The toxin RelE3 presents a mixed chemical problem. At this site, a strand with backbone groups available for hydrogen bonding lies beside helices in which hydrophobic side chains sit among charged ones. A binder has to cover the nonpolar surface while compensating the polar groups that lose their water when it arrives.

The target sequence is: MYRIVLTKRAEKSFTALPEDIQSRCGDILDELQYSFAPIRLDIIKLKGHTDTYRIRLGDWRIIYNVDKKNKLIIVYDILPRKTAYRGLKR

The starting binder is a nanobody (VHH) of 121 residues: QVQLQESGGGLVQPGGSLRLSCAASGFTFSKTSMYWVRQAPEKGLEWVSTIFSDDGETYYKESVKGRFTVSRDNAKNTLYLQMNSLKPEDAAQYYCATFVPVTDDLRIYYRGQGTQVTVSS

Folding the sequences together gives this model.
Amino acid sequence: MYRIVLTKRAEKSFTALPEDIQSRCGDILDELQYSFAPIRLDIIKLKGHTDTYRIRLGDWRIIYNVDKKNKLIIVYDILPRKTAYRGLKR
Amino acid sequence: QVQLQESGGGLVQPGGSLRLSCAASGFTFSKTSMYWVRQAPEKGLEWVSTIFSDDGETYYKESVKGRFTVSRDNAKNTLYLQMNSLKPEDAAQYYCATFVPVTDDLRIYYRGQGTQVTVSS
């Protein structure tokens, strides 16, 4: 249903992930083809960004955008929580 | 149209060998990194091996290292996985996967339909 598209940065991040995290990310990429925001995943819509979402996966974050018109999910990056957390106060 | 078609699965005894193939078409095969992925019943996906396009470097999940060998034949657009010393825990549906460049910055994720490997005494 949705085509999964990765940026060059996201692909590089994916290939460098620890084994168990890479496997779980692969499962998520497959699931996103059928639903852009599956209920079972810990997903937040990012404020200030059009149709951009973040999936929490342990100590990691998957950042993606949804283009409903063209049926695309664009994965921008896969980031460690420490990097994202450092710029935000709780 | 991008297509990935796995073959070579089957039933083997523990300690046996199988060679899996993944026939690829619809993209510049030699310029993409290729991955072998497996899924056992009631388990998540497991990314078991990688062969990079830029330098041909290979990586293996620790549990298969020394037993599995990934290779590619760019003239035939085919990815291979030689599986030796097979164990019951290696039984799974095996898929090839890749990220096909569509621009300098964007790639599309593809995974094949898979081929079944069964290991039983």

Numbering runs sequentially along each chain and follows no antibody scheme. All the structures and effects on binding described here are computed predictions, and none is a laboratory measurement.

In the starting model, the binder's CDR3 loop pairs with the target backbone at I4, L6 and K8. Binder Y35, in CDR1, and the framework residues L45, W47, K61 and R111 meet the helical surface. Each variant is made from and compared with the current lead, the best design up to that point.

## Variant 1: S33N

S33N is predicted to strengthen binding greatly. The serine, in CDR1, has no steady contact with the target, whereas asparagine forms a hydrogen bond to target E11. Its amide reaches farther than a serine hydroxyl and is a good donor for a carboxylate, which probably explains the gain. Although binder I108 loses contact with target R3, this variant becomes the current lead.

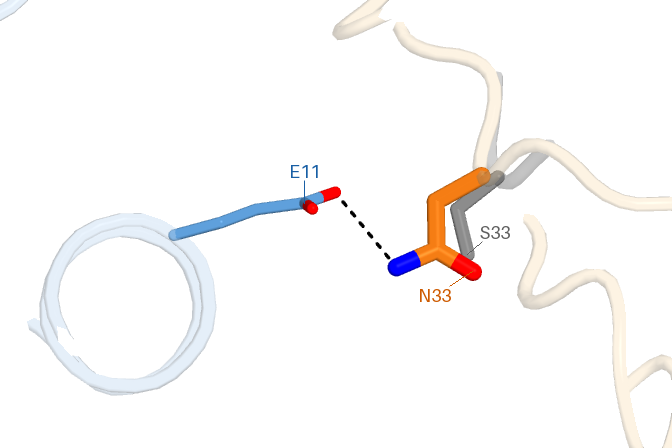
S33N is shown near target E11, with the old side chain in gray, the new one in orange and the target in blue. Each close-up shows one of several predicted models, with close polar atoms joined by dashes; a bond that most other predictions lack is treated as absent in the text.

## Variant 2: D105N

With D105N in CDR3, predicted affinity is lower. The aspartate rests against target T7 and shares a backbone hydrogen bond with target K8. Asparagine keeps that bond but loses the T7 contact. Because the side chains are almost the same size, charge is the likelier cause: an anion may suit a place near a lysine at the start of a helix. The current lead keeps D105.

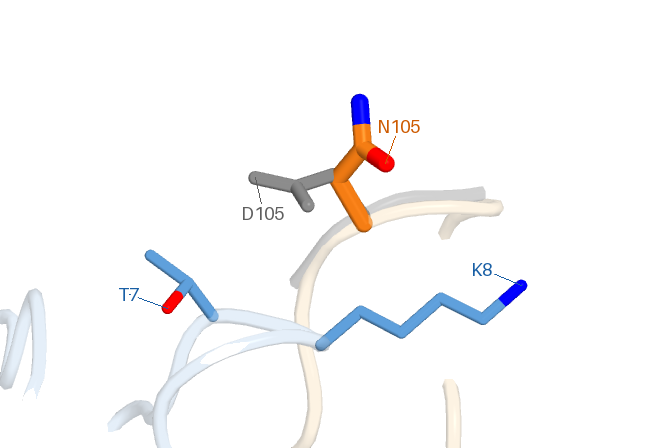
D105N is shown with target T7 and K8.

## Variant 3: D105Y

D105Y, at the same position, is predicted to impair binding severely. Again the backbone bond to target K8 survives and the contact with target T7 disappears. Elsewhere, binder Y35 loses a hydrogen bond to target E11, while binder L45 gains contact with target G26. Tyrosine removes the charge and adds a large ring, so it may also shift how the binder sits. The edit is dropped.

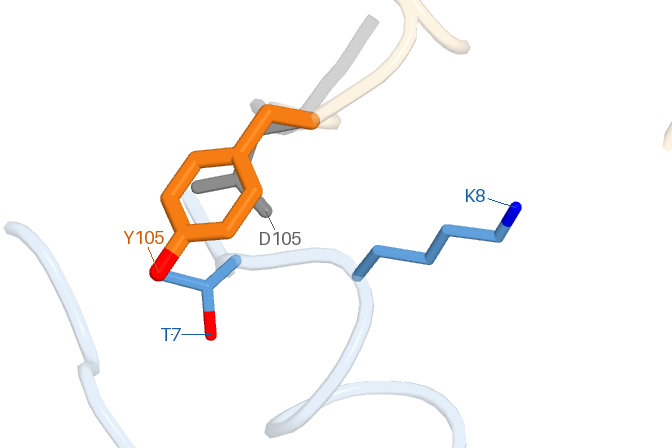
D105Y appears beside target T7 and K8.

## Variant 4: V102I

The CDR3 edit V102I outperforms the current lead in silico. Isoleucine keeps valine's branched, hydrophobic character and adds a carbon, but neither residue makes a steady target contact in this comparison. The contacts therefore leave the gain unexplained. V102I is carried forward with S33N.

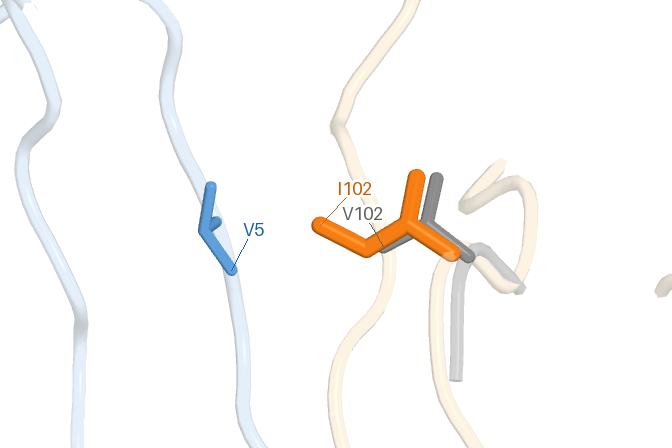
V102I is drawn with target V5.

## Variant 5: F99Y

F99Y is predicted to destabilize the complex greatly. This CDR3 phenylalanine lies against target L6, E11, F14 and L29, a mostly hydrophobic patch where strand and helices meet. The tyrosine variant cannot be placed reliably on the target, so its contacts are unknown. Plausibly the added hydroxyl has no room, or gives up its water without finding a partner. F99 stays.

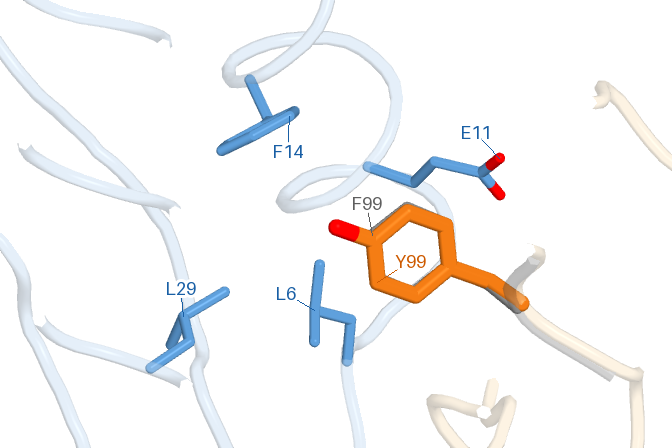
F99Y is shown with target L6, E11, F14 and L29.

## Variant 6: R107M

For R107M, also in CDR3, predicted affinity is much lower. Arginine pairs with the backbone of target L6, lies along target L6, K8 and E11, and forms a salt bridge with E11. Methionine preserves the backbone bond and touches K8 and E11, but loses the salt bridge and the packing against L6. Binder D105 also parts from target T7. A long, flexible side chain appears insufficient without arginine's charged tip, and the edit is set aside.

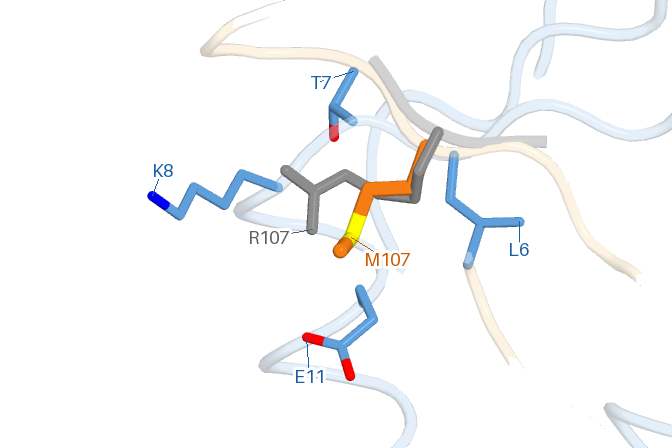
R107M is drawn alongside target L6, T7, K8 and E11.

## Variant 7: R107Q

R107Q is predicted to weaken binding sharply. The variant has no dependable bound arrangement, so its contacts cannot be compared with those of arginine. Glutamine can donate hydrogen bonds, but it is shorter and neutral, which suggests that polarity alone cannot replace the salt bridge to target E11. The current lead is unchanged.

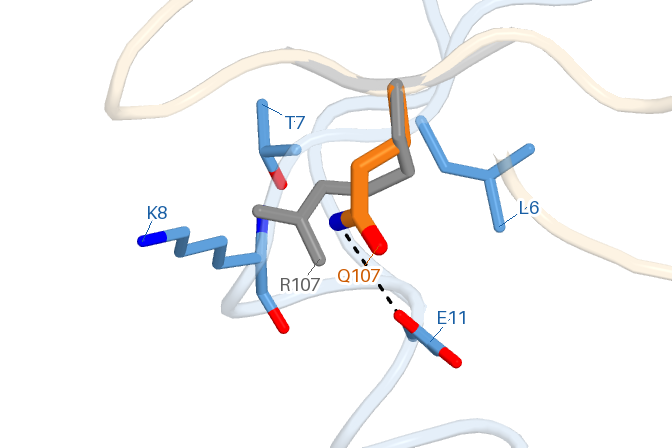
R107Q is shown with target L6, T7, K8 and E11.

## Variant 8: R107I

R107I underperforms in silico by a wide margin. Here too the binder's placement is too uncertain to interpret. Isoleucine generally suits strands, yet it has neither the reach nor the charge to pair with target E11. Taken together, the substitutions at this position point to a need for a long, positive side chain, and R107 is retained.

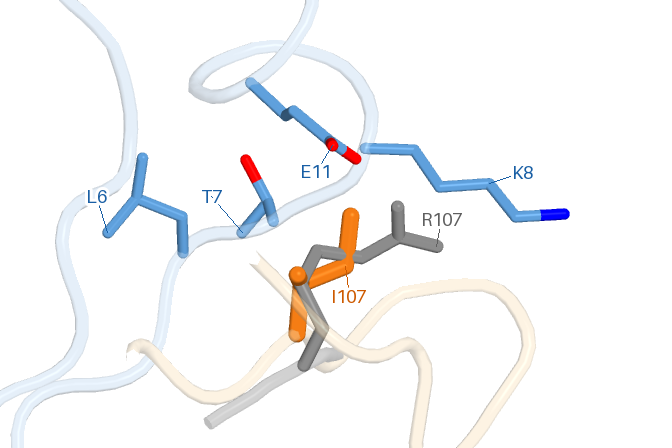
R107I appears with target L6, T7, K8 and E11.

## Variant 9: Y59F

Y59F, in CDR2, is predicted to impair binding. The edit removes only a hydroxyl, and neither ring holds a steady contact with the target. The hydroxyl might support the nanobody's own structure, but the interface contacts offer no explanation. The current lead keeps its tyrosine.

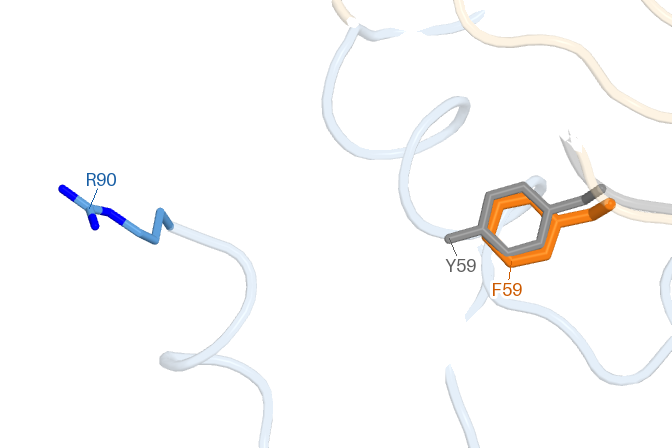
Y59F is drawn with target R90.

## Variant 10: F99V

With F99V, predicted affinity is far lower. No reliable placement emerges to show what becomes of the ring's contacts with target L6, E11, F14 and L29. Valine is hydrophobic but much smaller, and it probably cannot span the patch that phenylalanine covers. The edit is not kept.

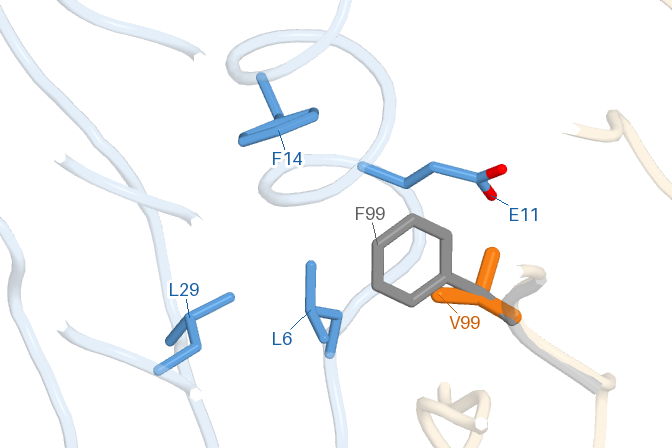
F99V is shown beside target L6, E11, F14 and L29.

## Variant 11: D105Y

D105Y, now made in a lead that carries V102I, is again predicted to weaken binding greatly. In this lead, the aspartate touches target T7 and hydrogen bonds to the backbone of target K8 through both its main chain and its side chain. Tyrosine retains only the main-chain bond. This supports the idea that a compact, negative acceptor suits the start of the target helix, where backbone NH groups typically need partners. D105 remains.

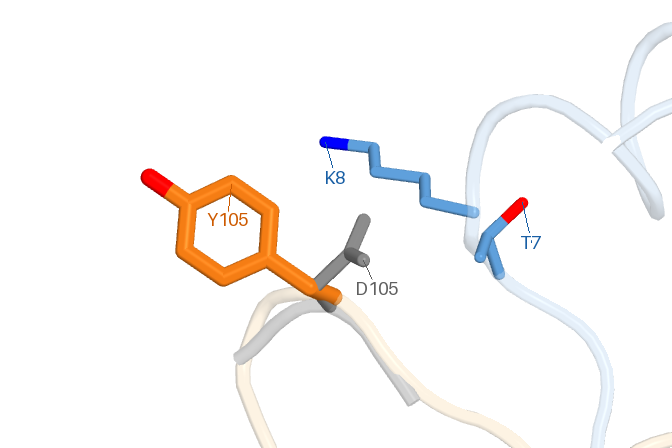
D105Y is drawn with target T7 and K8.

## Variant 12: F99H

F99H is predicted to destabilize the complex severely. The modelled position of the binder is again too uncertain to yield contacts. Histidine keeps a flat ring, but a smaller and more polar one, probably a poor match for target L6, F14 and L29. Read with the tyrosine and valine variants, it suggests that both size and nonpolar character matter here. The current lead keeps F99.

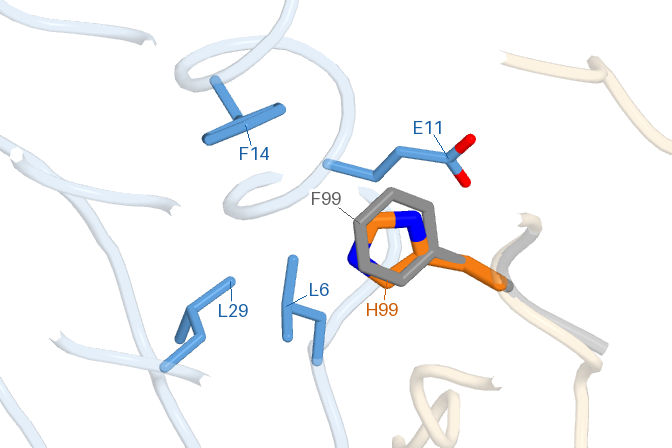
F99H, laid onto the earlier design's pose, is shown with target L6, E11, F14 and L29.

## Variant 13: I108E

I108E, in CDR3, is predicted to improve binding. Isoleucine simply leans against target R3. Glutamate keeps that contact, adds a salt bridge to R3 and also touches target V5. Nearby, binder I102 gains contact with target V5, while binder D105 loses contact with target T7.

The likely advantage is that glutamate's methylene groups still pack against the strand while its carboxylate answers the arginine's charge. The result also suggests that losing the T7 contact is not enough to explain the D105 variants. I108E joins the current lead.

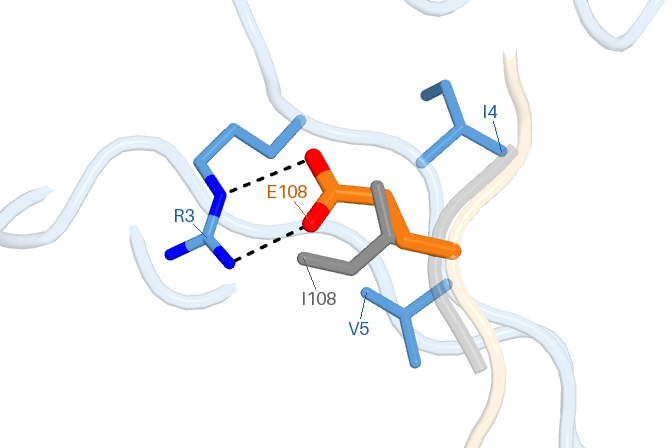
I108E is shown with target R3, I4 and V5.

## Variant 14: F52M

With F52M in CDR2, predicted affinity is higher. Phenylalanine touches target T15, whereas methionine has no steady target contact, so the benefit seems indirect. Binder Y35 gains contact with target F14, binder L45 meets target G26, and binder E62 no longer sits close to the like charge of target E19. A more flexible side chain may let the binder settle better against the helices, though these shifts cannot be weighed separately. The edit is carried forward.

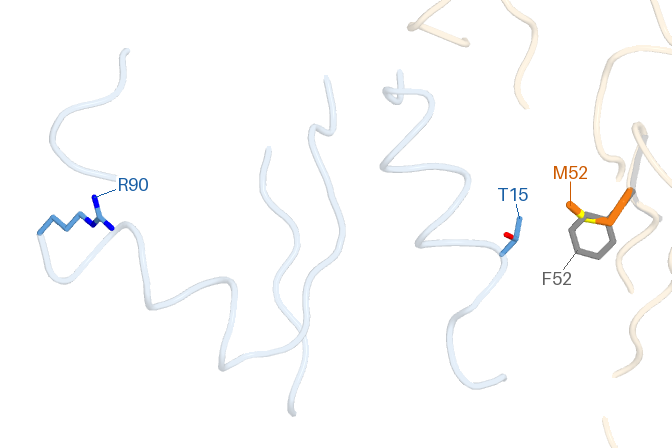
F52M is drawn with target T15 and R90.

## Variant 15: D104F

D104F leaves predicted affinity essentially unchanged. Both the old and the new CDR3 residue only graze target K8, and binder R107 loses its packing against target E11 without an evident net cost. Such a large chemical change is probably tolerated because position 104 lies at the rim of the interface, unlike its more engaged neighbor D105. The current lead keeps D104.

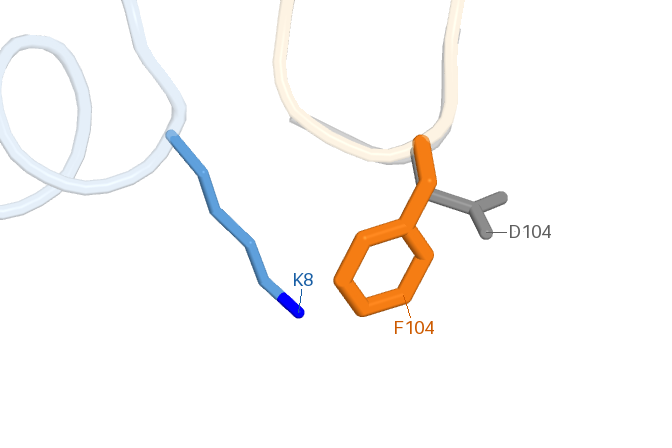
D104F appears beside target K8.

## Variant 16: Y109I

Y109I is predicted to impair binding greatly. This CDR3 tyrosine pairs with the backbone of target I4, lies against target I4, L29 and D30, and hydrogen bonds to D30. Isoleucine keeps only the packing against I4.

The losses also spread: binder Y35 gives up its hydrogen bond to target E11, binder F99 leaves target L29, and binder E108 loses its packing against target R3. Tyrosine thus appears to help seat the binder by reaching both strand and helix. The edit is dropped.

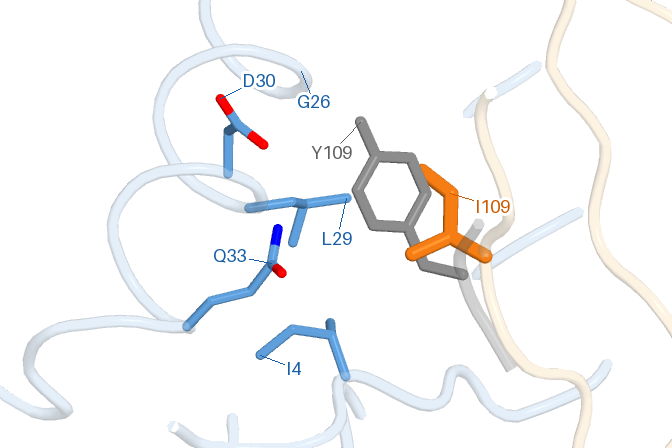
Y109I is shown with target I4, G26, L29, D30 and Q33.

## Variant 17: Y109L

Y109L underperforms the current lead in silico. Leucine keeps both the backbone bond and the packing with target I4, but loses tyrosine's contacts with target L29 and D30. In the binder framework, L45 shifts from target G26 to D30, W47 loses contact with target Q22, and K61 loses its salt bridge to target E19.

The preserved backbone pairing may be why the penalty is smaller than with isoleucine. Neither aliphatic residue supplies a ring or a hydroxyl, and Y109 stays.

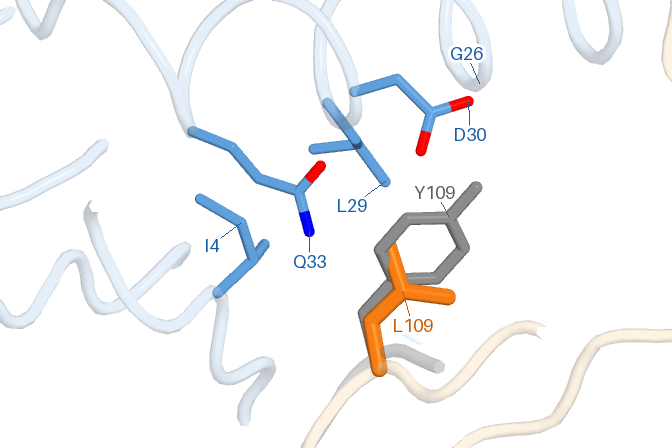
Y109L is drawn with target I4, G26, L29, D30 and Q33.

## Variant 18: I102Y

I102Y is predicted to destabilize the complex. In the current lead, isoleucine touches target V5; tyrosine reaches target R3 as well, and binder W47 gains a hydrogen bond to target Q22. However, binder R107 loses its packing against target L6 and E11 and comes close to the positive charge of target K8. The larger ring may gain its extra contact at the expense of a more valuable part of the loop. I102 is retained.

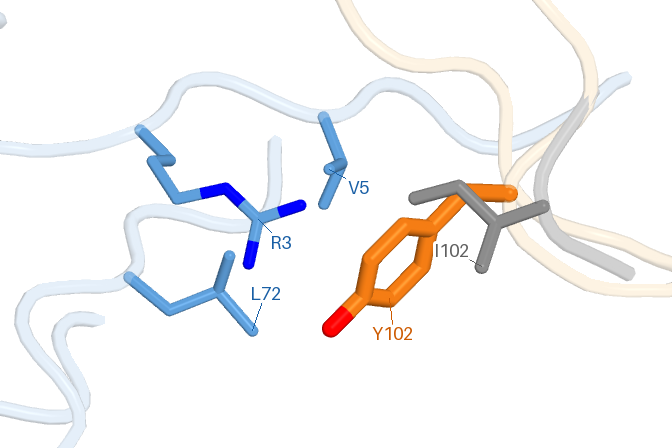
I102Y appears with target R3, V5 and L72.

## Variant 19: Y35T

Y35T, in CDR1, is predicted to weaken binding greatly. Tyrosine hydrogen bonds to target E11 and rests against target F14 and T15, while threonine makes no steady target contact. Both carry a hydroxyl, but threonine presumably holds it too near the backbone to reach E11, and it has no ring to cover the helix. A new hydrogen bond from binder W47 to target Q22 does not make up the difference, and Y35 stays.

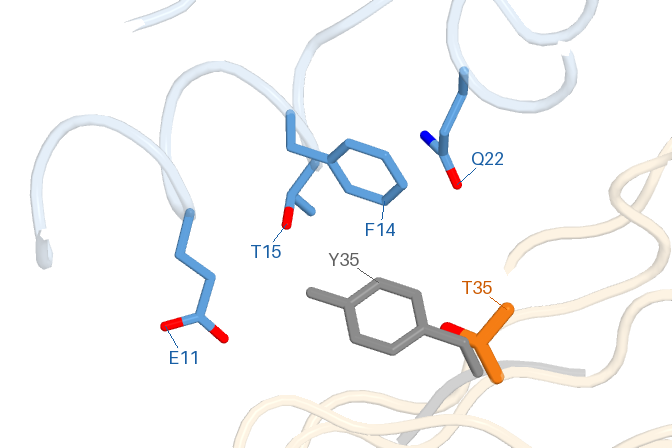
Y35T is shown with target E11, F14, T15 and Q22.

## The final design and what the target wants

The best design in the series is variant 14, which carries S33N, F52M, V102I and I108E. Its predicted affinity is much higher than that of the starting design, and its interface is modelled with confidence.

Its sequence is: QVQLQESGGGLVQPGGSLRLSCAASGFTFSKTNMYWVRQAPEKGLEWVSTIMSDDGETYYKESVKGRFTVSRDNAKNTLYLQMNSLKPEDAAQYYCATFVPITDDLREYYRGQGTQVTVSS

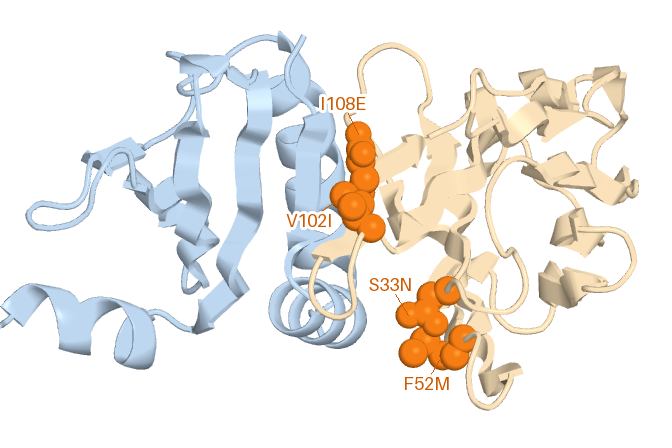
The whole final complex is shown with the target in pale blue, the binder in pale orange and the side chains that differ from the start as orange spheres.

The predictions favor a binder whose CDR3 pairs with the target backbone through positions 105, 107 and 109, with side chains matched to the chemistry alongside. That means a compact aspartate at 105 near target K8, a long, positive arginine at 107 for target E11, and a glutamate at 108 for target R3. At 109, tyrosine is favored for covering target I4 and L29 while bonding to target D30. The hydrophobic patch of target L6, F14 and L29 is best served by phenylalanine at binder position 99.

In CDR1, the predictions favor donors long enough to reach target E11: asparagine at 33 and tyrosine at 35. They also prefer isoleucine at 102, methionine at 52 and tyrosine at 59, for reasons that direct contacts explain poorly. Binder L45, W47, K61, E62 and R111 complete the modelled interface on the helices, though no variant tests them.

The changes to avoid, by these predictions, are neutralizing binder D105 or R107, making F99 smaller or more polar, replacing the rings of Y35 or Y109 with shorter side chains, and putting a bulky ring at 102. An added contact is favored only when it costs little elsewhere in the interface.